Engineer: The target is an iron/zinc purple acid phosphatase-like C-terminal domain-containing protein: MSLGYKCDRKSTLKTFLKGPIHFISFSTEVYYYLNYGLKLLTKQFEWLENDLKQANSPENRAKHPWIITYGHRPMYCSDDKEYDCNTELETFIRQGFPPFKVFGLEQLFYKYGVDVEFFAHEHFYTRLWPMYDFKVHNTSYINATAPIQIITGSAGNKENREPFSKELPEWNAFHSNASRNDYGYTRLKAYNVTHLYIEQVSDDQNGAIIDKVWIIKYQHGAYTADASLA

The starting binder is a 119-residue nanobody: QVQLVESGGGLVQAGGSLRLSCAASGSTSGEVQVGWYRQAPGKQRELVATILFGRYIYYADSVKGRFTISRDNAKNTVYLQMNSLKPEDTAVYYCRHLLIRDRRTYTYWGQGTQVTVSS

Folding the sequences together gives this model.
């Protein structure tokens, strides 16, 4: 089965099923406006946890093995020149609020075995190695033991300046050329319960495919050390 | 803009008690966390007690059962009641407020109040 899906900068809290995919969109914006109270944040977190628990149940995971999320603000950045993913607020979104780490999304998505996490915000395309808590788990997309994050921004920004000489973080598997500010979109195809295909299409390069990857998983579920090795 | 003023520190004998106060001026709308930190000479600043979202209360293991954090919303004041004080509680105590407003975090610290516990 094939799903052509264009990632969008805007996200709202919702879920839907598409063949073997359980897709979840959520808002990182609810973390920004706590001067109006906690209700939006707490409702979203409870909703996400319930939806993920249901999606990862044995019955549902068998029918829709691919759990895929979309949110606006990435948890890890490849560009450290701008307001990066390590601001205090972005750390709260990823890790939660210390010391209890409540409302942290990275832990929540890891706990329930999210396979692929789409993000936007940055004006370039980046594909990360499977990683969790600043550690690369695998340099392979076969039976990954952590979520695979893809930053697929759509930017109306001016042309980028020359790249820094600084090396990209170790979790970058692919980064579009920083000297180009391409408009584009990501296509996602779930061929079956074990094979997922992702490609990035550049509008500025007349529809050229600038990145493609196969994500192959023979086992879906929570990331436990014993299960991941079988 | 928020300004924090700590008070209530001083010299006390071991086994004694002190009550620290942190009065906040200005709007604390968007406040997600209030807390007390301490820094002994030559050591890093450490978290002592905090209230997160007005409901989750944390105490460092070294002070559990002896210290109590509380908040008076009407006076916009955070308290640290310190009982059964030990010489190792000697430090400068700082209050901290963390606010989130309109896509930004704002962190405010007081200037600190000295607590000295004699043996």
């Amino acid at each position: 089965m094939s799903l052509g899906y264009k990632c969008d900068r805007k996200s709202t809290l919702k879920t839907f099923l598409k063949g073997p995919i359980h897709f979840i969109s959520f808002s990182t914006e609810v973390y920004y406006y706590l001067n109006y109270g906690l209700k939006l944040l707490t409702k979203q977190f409870e909703w996400l946890e319930n939806d993920l628990k249901q999606a990862n149940s044995p019955e549902n995971r068998a029918k829709h093995p691919w759990i895929i999320t979309y949110g606006h603000r990435p948890m890890y950045c490849s560009d450290d020149k701008e307001y990066d993913c390590n601001t205090e607020l972005e750390t709260f979104i990823r890790q939660g609020f210390p010391p209890f780490k409540v409302f942290g999304l990275e832990q929540l998505f890891y706990k329930y075995g999210v396979d692929v996490e789409f993000f936007a915000h940055e004006h370039f395309y980046t594909r990360l190695w499977p990683m969790y808590d600043f550690k690369v788990h695998n340099t392979s997309y076969i039976n990954a033991t952590a979520p695979i994050q893809i930053i697929t921004g759509s930017a109306g920004n001016k042309e980028n300046r020359e790249p820094f000489s600084k090396e990209l973080p170790e979790w970058n598997a692919f980064h579009s050329n920083a000297s180009r500010n391409d408009y584009g979109y990501t296509r996602l195809k779930a061929y079956n319960v074990t094979h997922l295909y992702i490609e990035q299409v550049s509008d500025d390069q007349n529809g050229a495919i600038i990145d493609k990857v196969w994500i192959i998983k023979y086992q879906h579920g929570a990331y436990t050390a014993d299960a991941s090795l079988a | 803009q928020v300004q924090l003023v700590e008070s209530g520190g001083g010299l006390v004998q071991a086994g004694g008690s002190l009550r620290l106060s942190c009065a906040a001026s200005g709007s604390t709308s968007g406040e997600v966390q209030v807390g007390w930190y301490r820094q002994a000479p030559g050591k890093q600043r450490e978290l002592v007690a905090t209230i997160l979202f007005g409901r989750y209360i944390y105490y460092a293991d070294s002070v559990k059962g002896r210290f109590t954090i509380s908040r008076d919303n009407a006076k916009n004041t955070v308290y640290l009641q310190m009982n059964s004080l030990k010489p190792e509680d000697t430090a400068v105590y700082y209050c901290r407020h963390l606010l989130i407003r309109d896509r930004r975090t704002y962190t405010y610290w007081g200037q600190g109040t000295q607590v000295t516990v004699s043996s």

Where do they meet?

Analyst: The target's site includes Tyr32, Leu34, Asn35, Leu38, Glu88, Leu89 and Phe92 in helices, and Tyr33, Phe97, Pro98, Pro99, Phe100, Val102 and Phe103 in loops. Numbering runs sequentially along each chain, with no antibody scheme. All structures and outcomes here are computed predictions, untested by experiment.

Engineer: Give me a verdict on L52M: tighter, looser or the same?

Analyst: Much looser than the starting design, by prediction. Leu52, in the binder's CDR2, rests against target Phe97, whereas the methionine design has no reliable bound pose. Methionine is also hydrophobic, so leucine's compact, branched shape may matter. The start remains the running best.

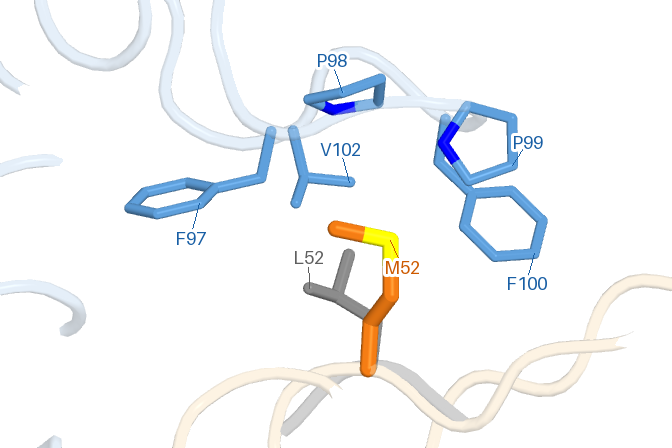
L52M is laid onto the earlier pose, with the old side chain gray, the new one orange, and target Phe97, Pro98, Pro99, Phe100 and Val102 blue. Throughout, dashed lines are the polar contacts of just the one model drawn; the text counts only contacts that most of the models share.

Engineer: Does Y56I leave binding intact?

Analyst: No, it severely impairs predicted binding. Tyr56 in CDR2 lies against target Phe100, and with isoleucine the binder cannot be placed with confidence. A shorter, branched side chain probably cannot replace the broad contact between aromatic rings. Tyrosine stays.

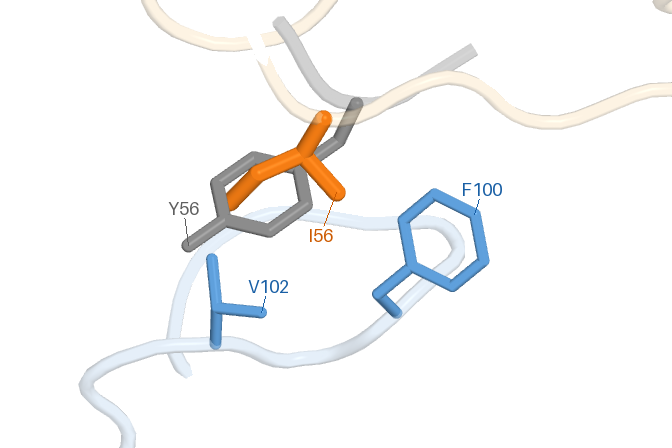
Y56I is shown with target Phe100 and Val102.

Engineer: Could G30H boost the binder's affinity?

Analyst: No, it is expected to reduce it sharply. Gly30 in CDR1 only grazes target Leu34 and Asn35, yet histidine leaves the pose uncertain. Such faint contacts don't explain the loss; perhaps the ring lacks room, or the loop needs glycine's backbone freedom. The substitution is dropped.

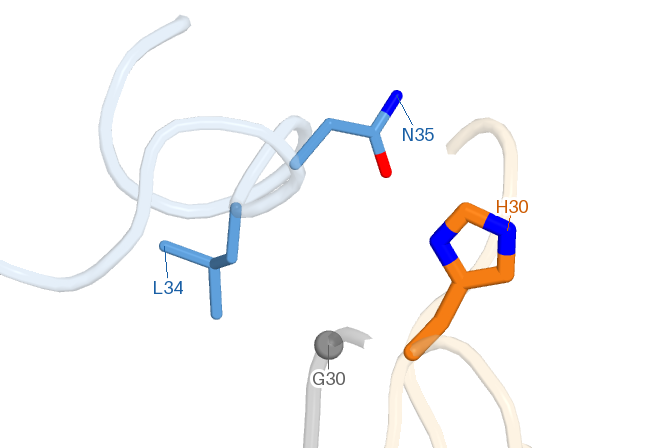
G30H is shown with target Leu34 and Asn35.

Engineer: Is binding preserved in the L52S design?

Analyst: No, predicted binding is greatly reduced, so leucine stays. Its contact with target Phe97 gives way to a complex with no dependable arrangement. Serine is small and polar, and presumably supplies too little of the shaped, nonpolar surface that suits a phenyl ring.

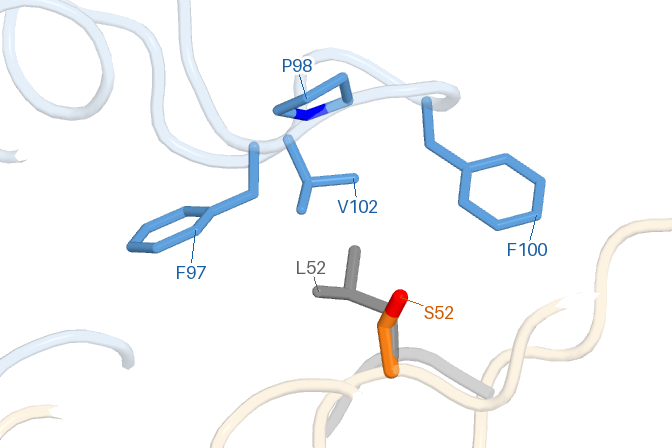
L52S is laid onto the earlier pose beside target Phe97, Pro98, Phe100 and Val102.

Engineer: Characterise the binding outcome of Y58I.

Analyst: Heavily impaired binding, as modelled. Tyr58 in CDR2 sits against target Pro99 and Phe100, while the isoleucine design finds no convincing placement. Aromatic faces pair well with both proline and phenylalanine rings, which may be what isoleucine cannot imitate. The running best is unchanged.

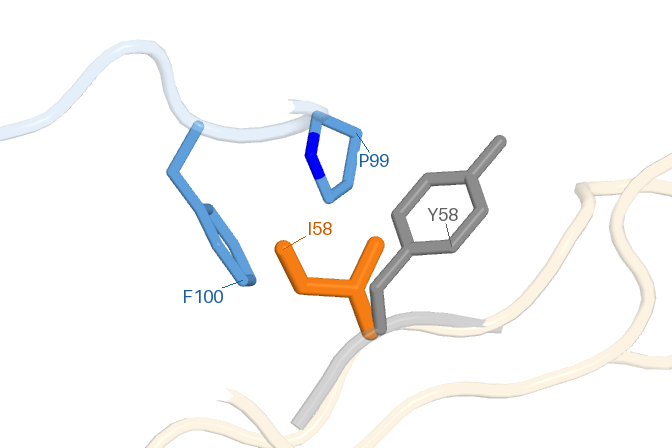
Y58I is laid onto the earlier pose beside target Pro99 and Phe100.

Engineer: Would F53Y be a step backward?

Analyst: Yes, computed binding worsens greatly. Phe53 in CDR2 nestles among target Leu38, Phe97, Val102 and Phe103. Tyrosine adds just a hydroxyl, yet the pose becomes unreliable. That hydrophobic cluster plausibly offers neither space nor a hydrogen-bond partner for a polar tip. Phenylalanine stays.

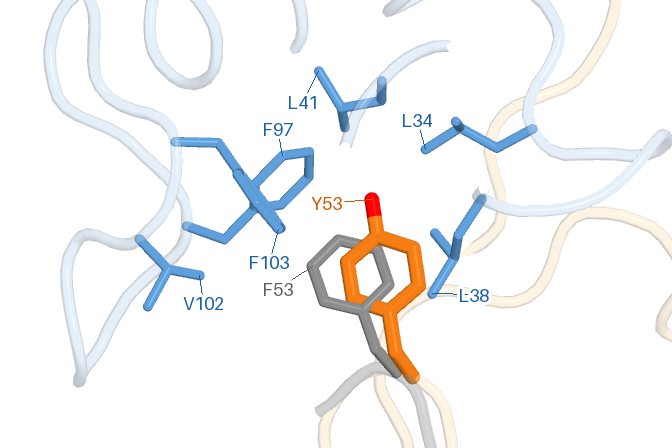
F53Y is laid onto the earlier pose among target Leu34, Leu38, Leu41, Phe97, Val102 and Phe103.

Engineer: And your verdict on F53E: tighter, looser or the same?

Analyst: Far looser in the prediction, and it is discarded. Glutamate removes the ring that fits that same cluster, and no clear binding mode remains. Burying a charge is costly, so both substitutions here suggest a need for a fully nonpolar side chain.

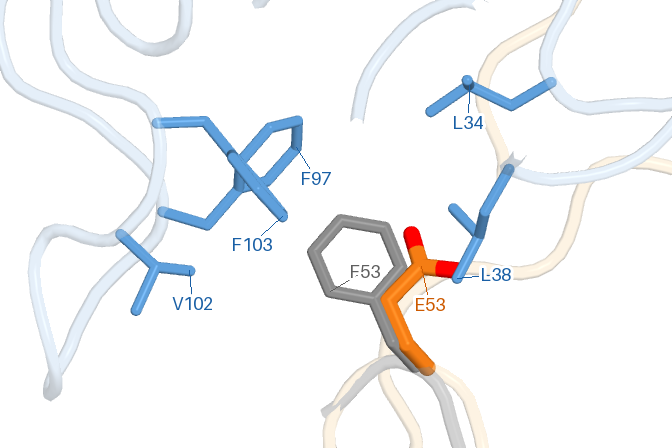
F53E is laid onto the earlier pose among target Leu34, Leu38, Phe97, Val102 and Phe103.

Engineer: Does G30Q leave binding intact?

Analyst: No, it badly impairs modelled binding. Glycine's light touch on target Leu34 and Asn35 is replaced by an uncertain pose. Glutamine is more flexible than histidine but also fares poorly, suggesting that added bulk or restricted backbone angles are the trouble. Glycine stays.

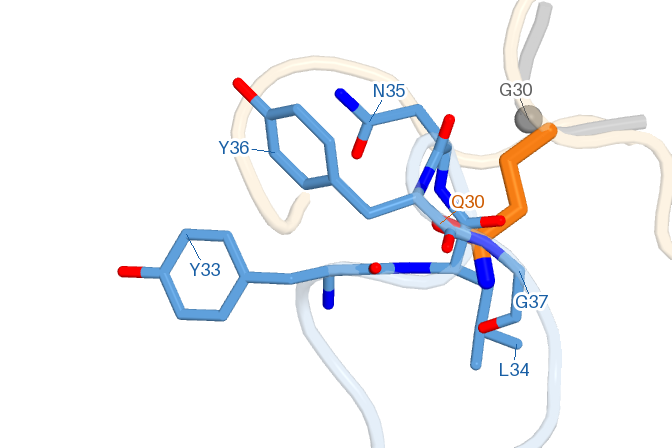
G30Q is laid onto the earlier pose beside target Tyr33, Leu34, Asn35, Tyr36 and Gly37.

Engineer: Could G54D boost affinity?

Analyst: Yes, it is predicted to boost binding, and this design becomes the running best. Neither glycine nor aspartate at this CDR2 position makes lasting contact with the target. Elsewhere, binder Thr50 gains a contact with target Phe100. Aspartate may settle the loop into a helpful shape, though no direct contact explains the gain.

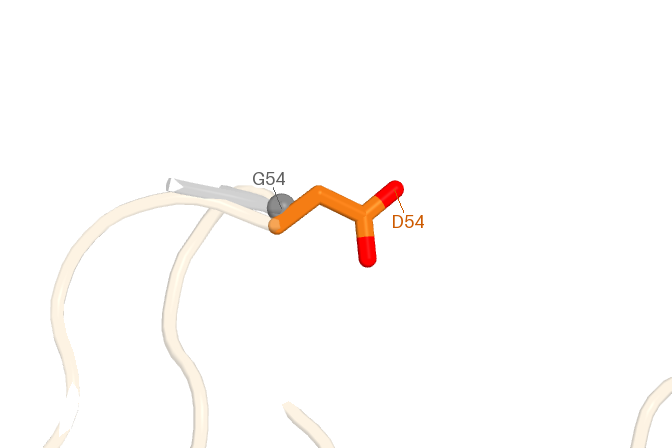
G54D is shown, with no target residue near enough to be drawn.

Engineer: Is binding preserved when Y56W is added?

Analyst: Yes, predicted binding is essentially preserved. In the running best, binder Tyr56 touches target Phe100 and Val102; tryptophan keeps these and also reaches Phe103. Set beside the isoleucine result, this suggests that an aromatic ring matters, while a larger one adds little. Tyrosine is retained.

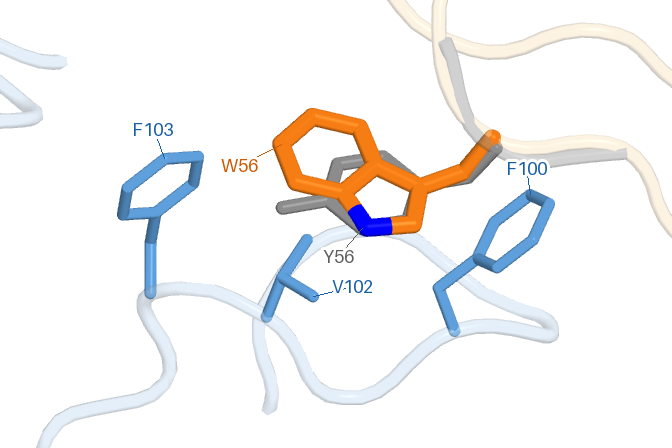
Y56W is shown with target Phe100, Val102 and Phe103.

Engineer: How would you characterise I100M?

Analyst: Impaired binding, by prediction. Ile100 in CDR3 contacts target Tyr32, Leu34, Phe92 and Phe97, and its backbone hydrogen-bonds to that of target Asn35. Methionine picks up target Leu89 but loses Phe97 and the hydrogen bond. Binder Thr105 gains a contact with target Phe92, apparently too little to compensate. Isoleucine's branching near the backbone may help hold the loop in place, and it stays.

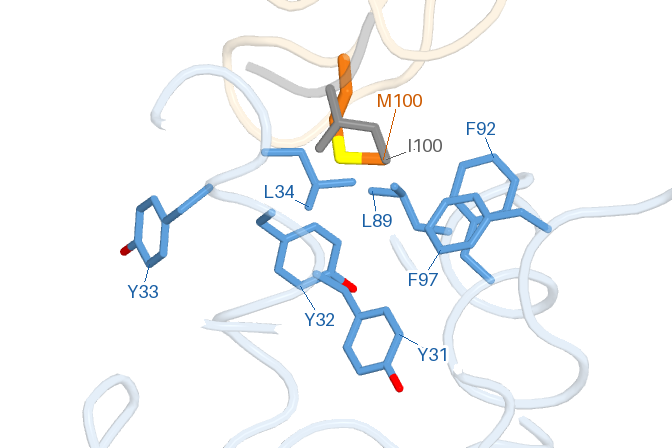
I100M is shown with target Tyr31, Tyr32, Tyr33, Leu34, Leu89, Phe92 and Phe97.

Engineer: Would R103A be a step backward?

Analyst: No, it is a predicted step forward, and joins G54D in the running best. Arg103 in CDR3 lies against target Tyr32 and Tyr33, with a backbone-to-backbone hydrogen bond to Tyr32 and a hydrogen bond to Tyr33. Alanine keeps everything except that last bond. The contacts alone don't explain the improvement; possibly alanine avoids the cost of immobilising a long, charged side chain.

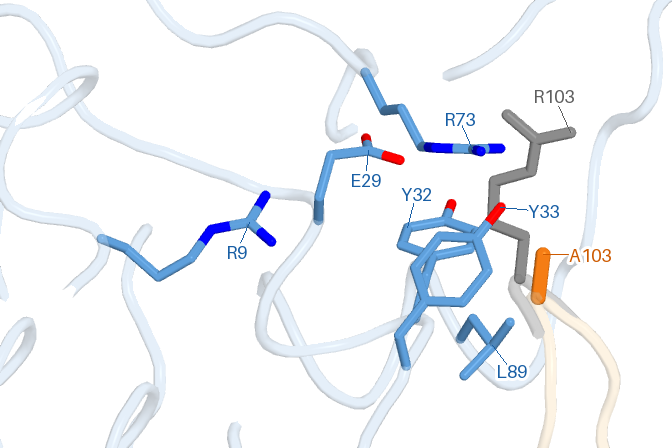
R103A is shown with target Arg9, Glu29, Tyr32, Tyr33, Arg73 and Leu89.

Engineer: What is the verdict on L52Y: tighter, looser or the same?

Analyst: Much looser, as computed. Binder Leu52 now touches target Phe97 and Phe100, and with tyrosine no trustworthy pose emerges. The ring may be too bulky. Together with methionine and serine, this points to a close fit for leucine, which stays.

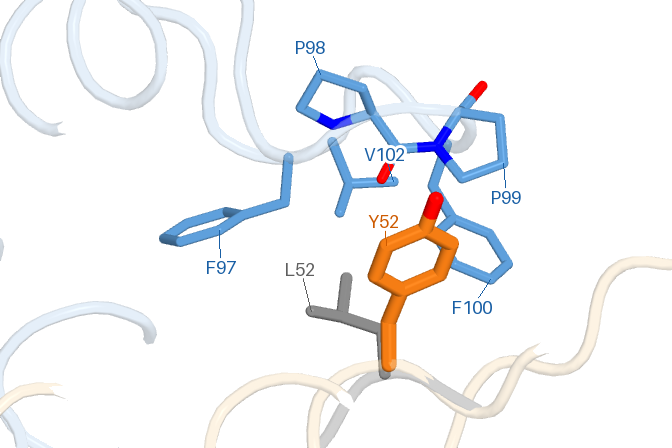
L52Y is laid onto the earlier pose beside target Phe97, Pro98, Pro99, Phe100 and Val102.

Engineer: Does Y56R leave binding intact?

Analyst: No, it greatly impairs predicted binding and is dropped. Binder Tyr56 now lies against target Phe100, Val102 and Phe103, while arginine leaves the binder's placement unresolved. A flexible, charged side chain probably suits this nonpolar patch much less than an aromatic ring does.

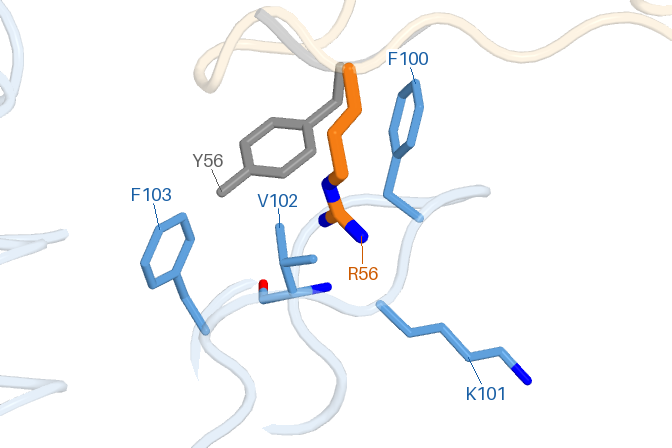
Y56R is laid onto the earlier pose beside target Phe100, Lys101, Val102 and Phe103.

Engineer: Which design is best overall?

Analyst: The one carrying G54D and R103A: QVQLVESGGGLVQAGGSLRLSCAASGSTSGEVQVGWYRQAPGKQRELVATILFDRYIYYADSVKGRFTISRDNAKNTVYLQMNSLKPEDTAVYYCRHLLIRDARTYTYWGQGTQVTVSS

It is predicted to bind far better than the start, with moderate confidence in its modelled interface.

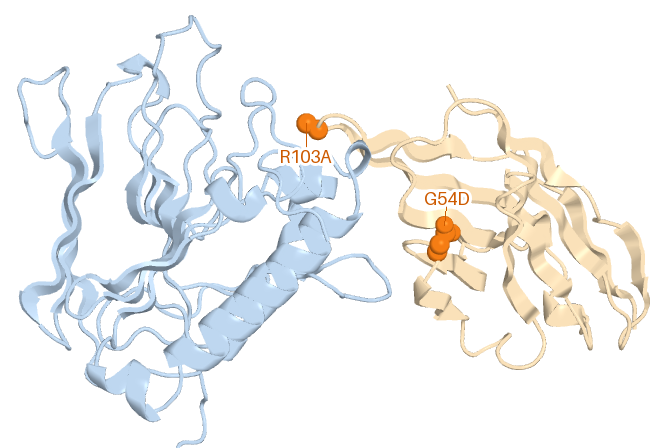
The final complex shows the target in pale blue and the binder in pale orange, with binder Asp54 and Ala103 as orange spheres.

Engineer: So what does this target want from a binder?

Analyst: The predictions favor closely fitted hydrophobic contacts between CDR2 and the target loop from Phe97 to Phe103. On the binder, that means leucine at 52, phenylalanine at 53, tyrosine or tryptophan at 56, and tyrosine at 58. In CDR3, they favor branched Ile100, bridging the target's helical residues and Phe97, and small Ala103, which keeps the backbone bond to target Tyr32. Aspartate at binder position 54 helps, apparently indirectly. Hydrogen bonds from binder Gln33 to the target's Pro98 backbone and from binder Thr105 to target Glu88 persist, though no substitution tests them.

The predictions argue against added bulk at binder Gly30, polarity or charge at 53, losing the ring at 56 or 58, and reshaping Leu52 or Ile100, even with another hydrophobic side chain.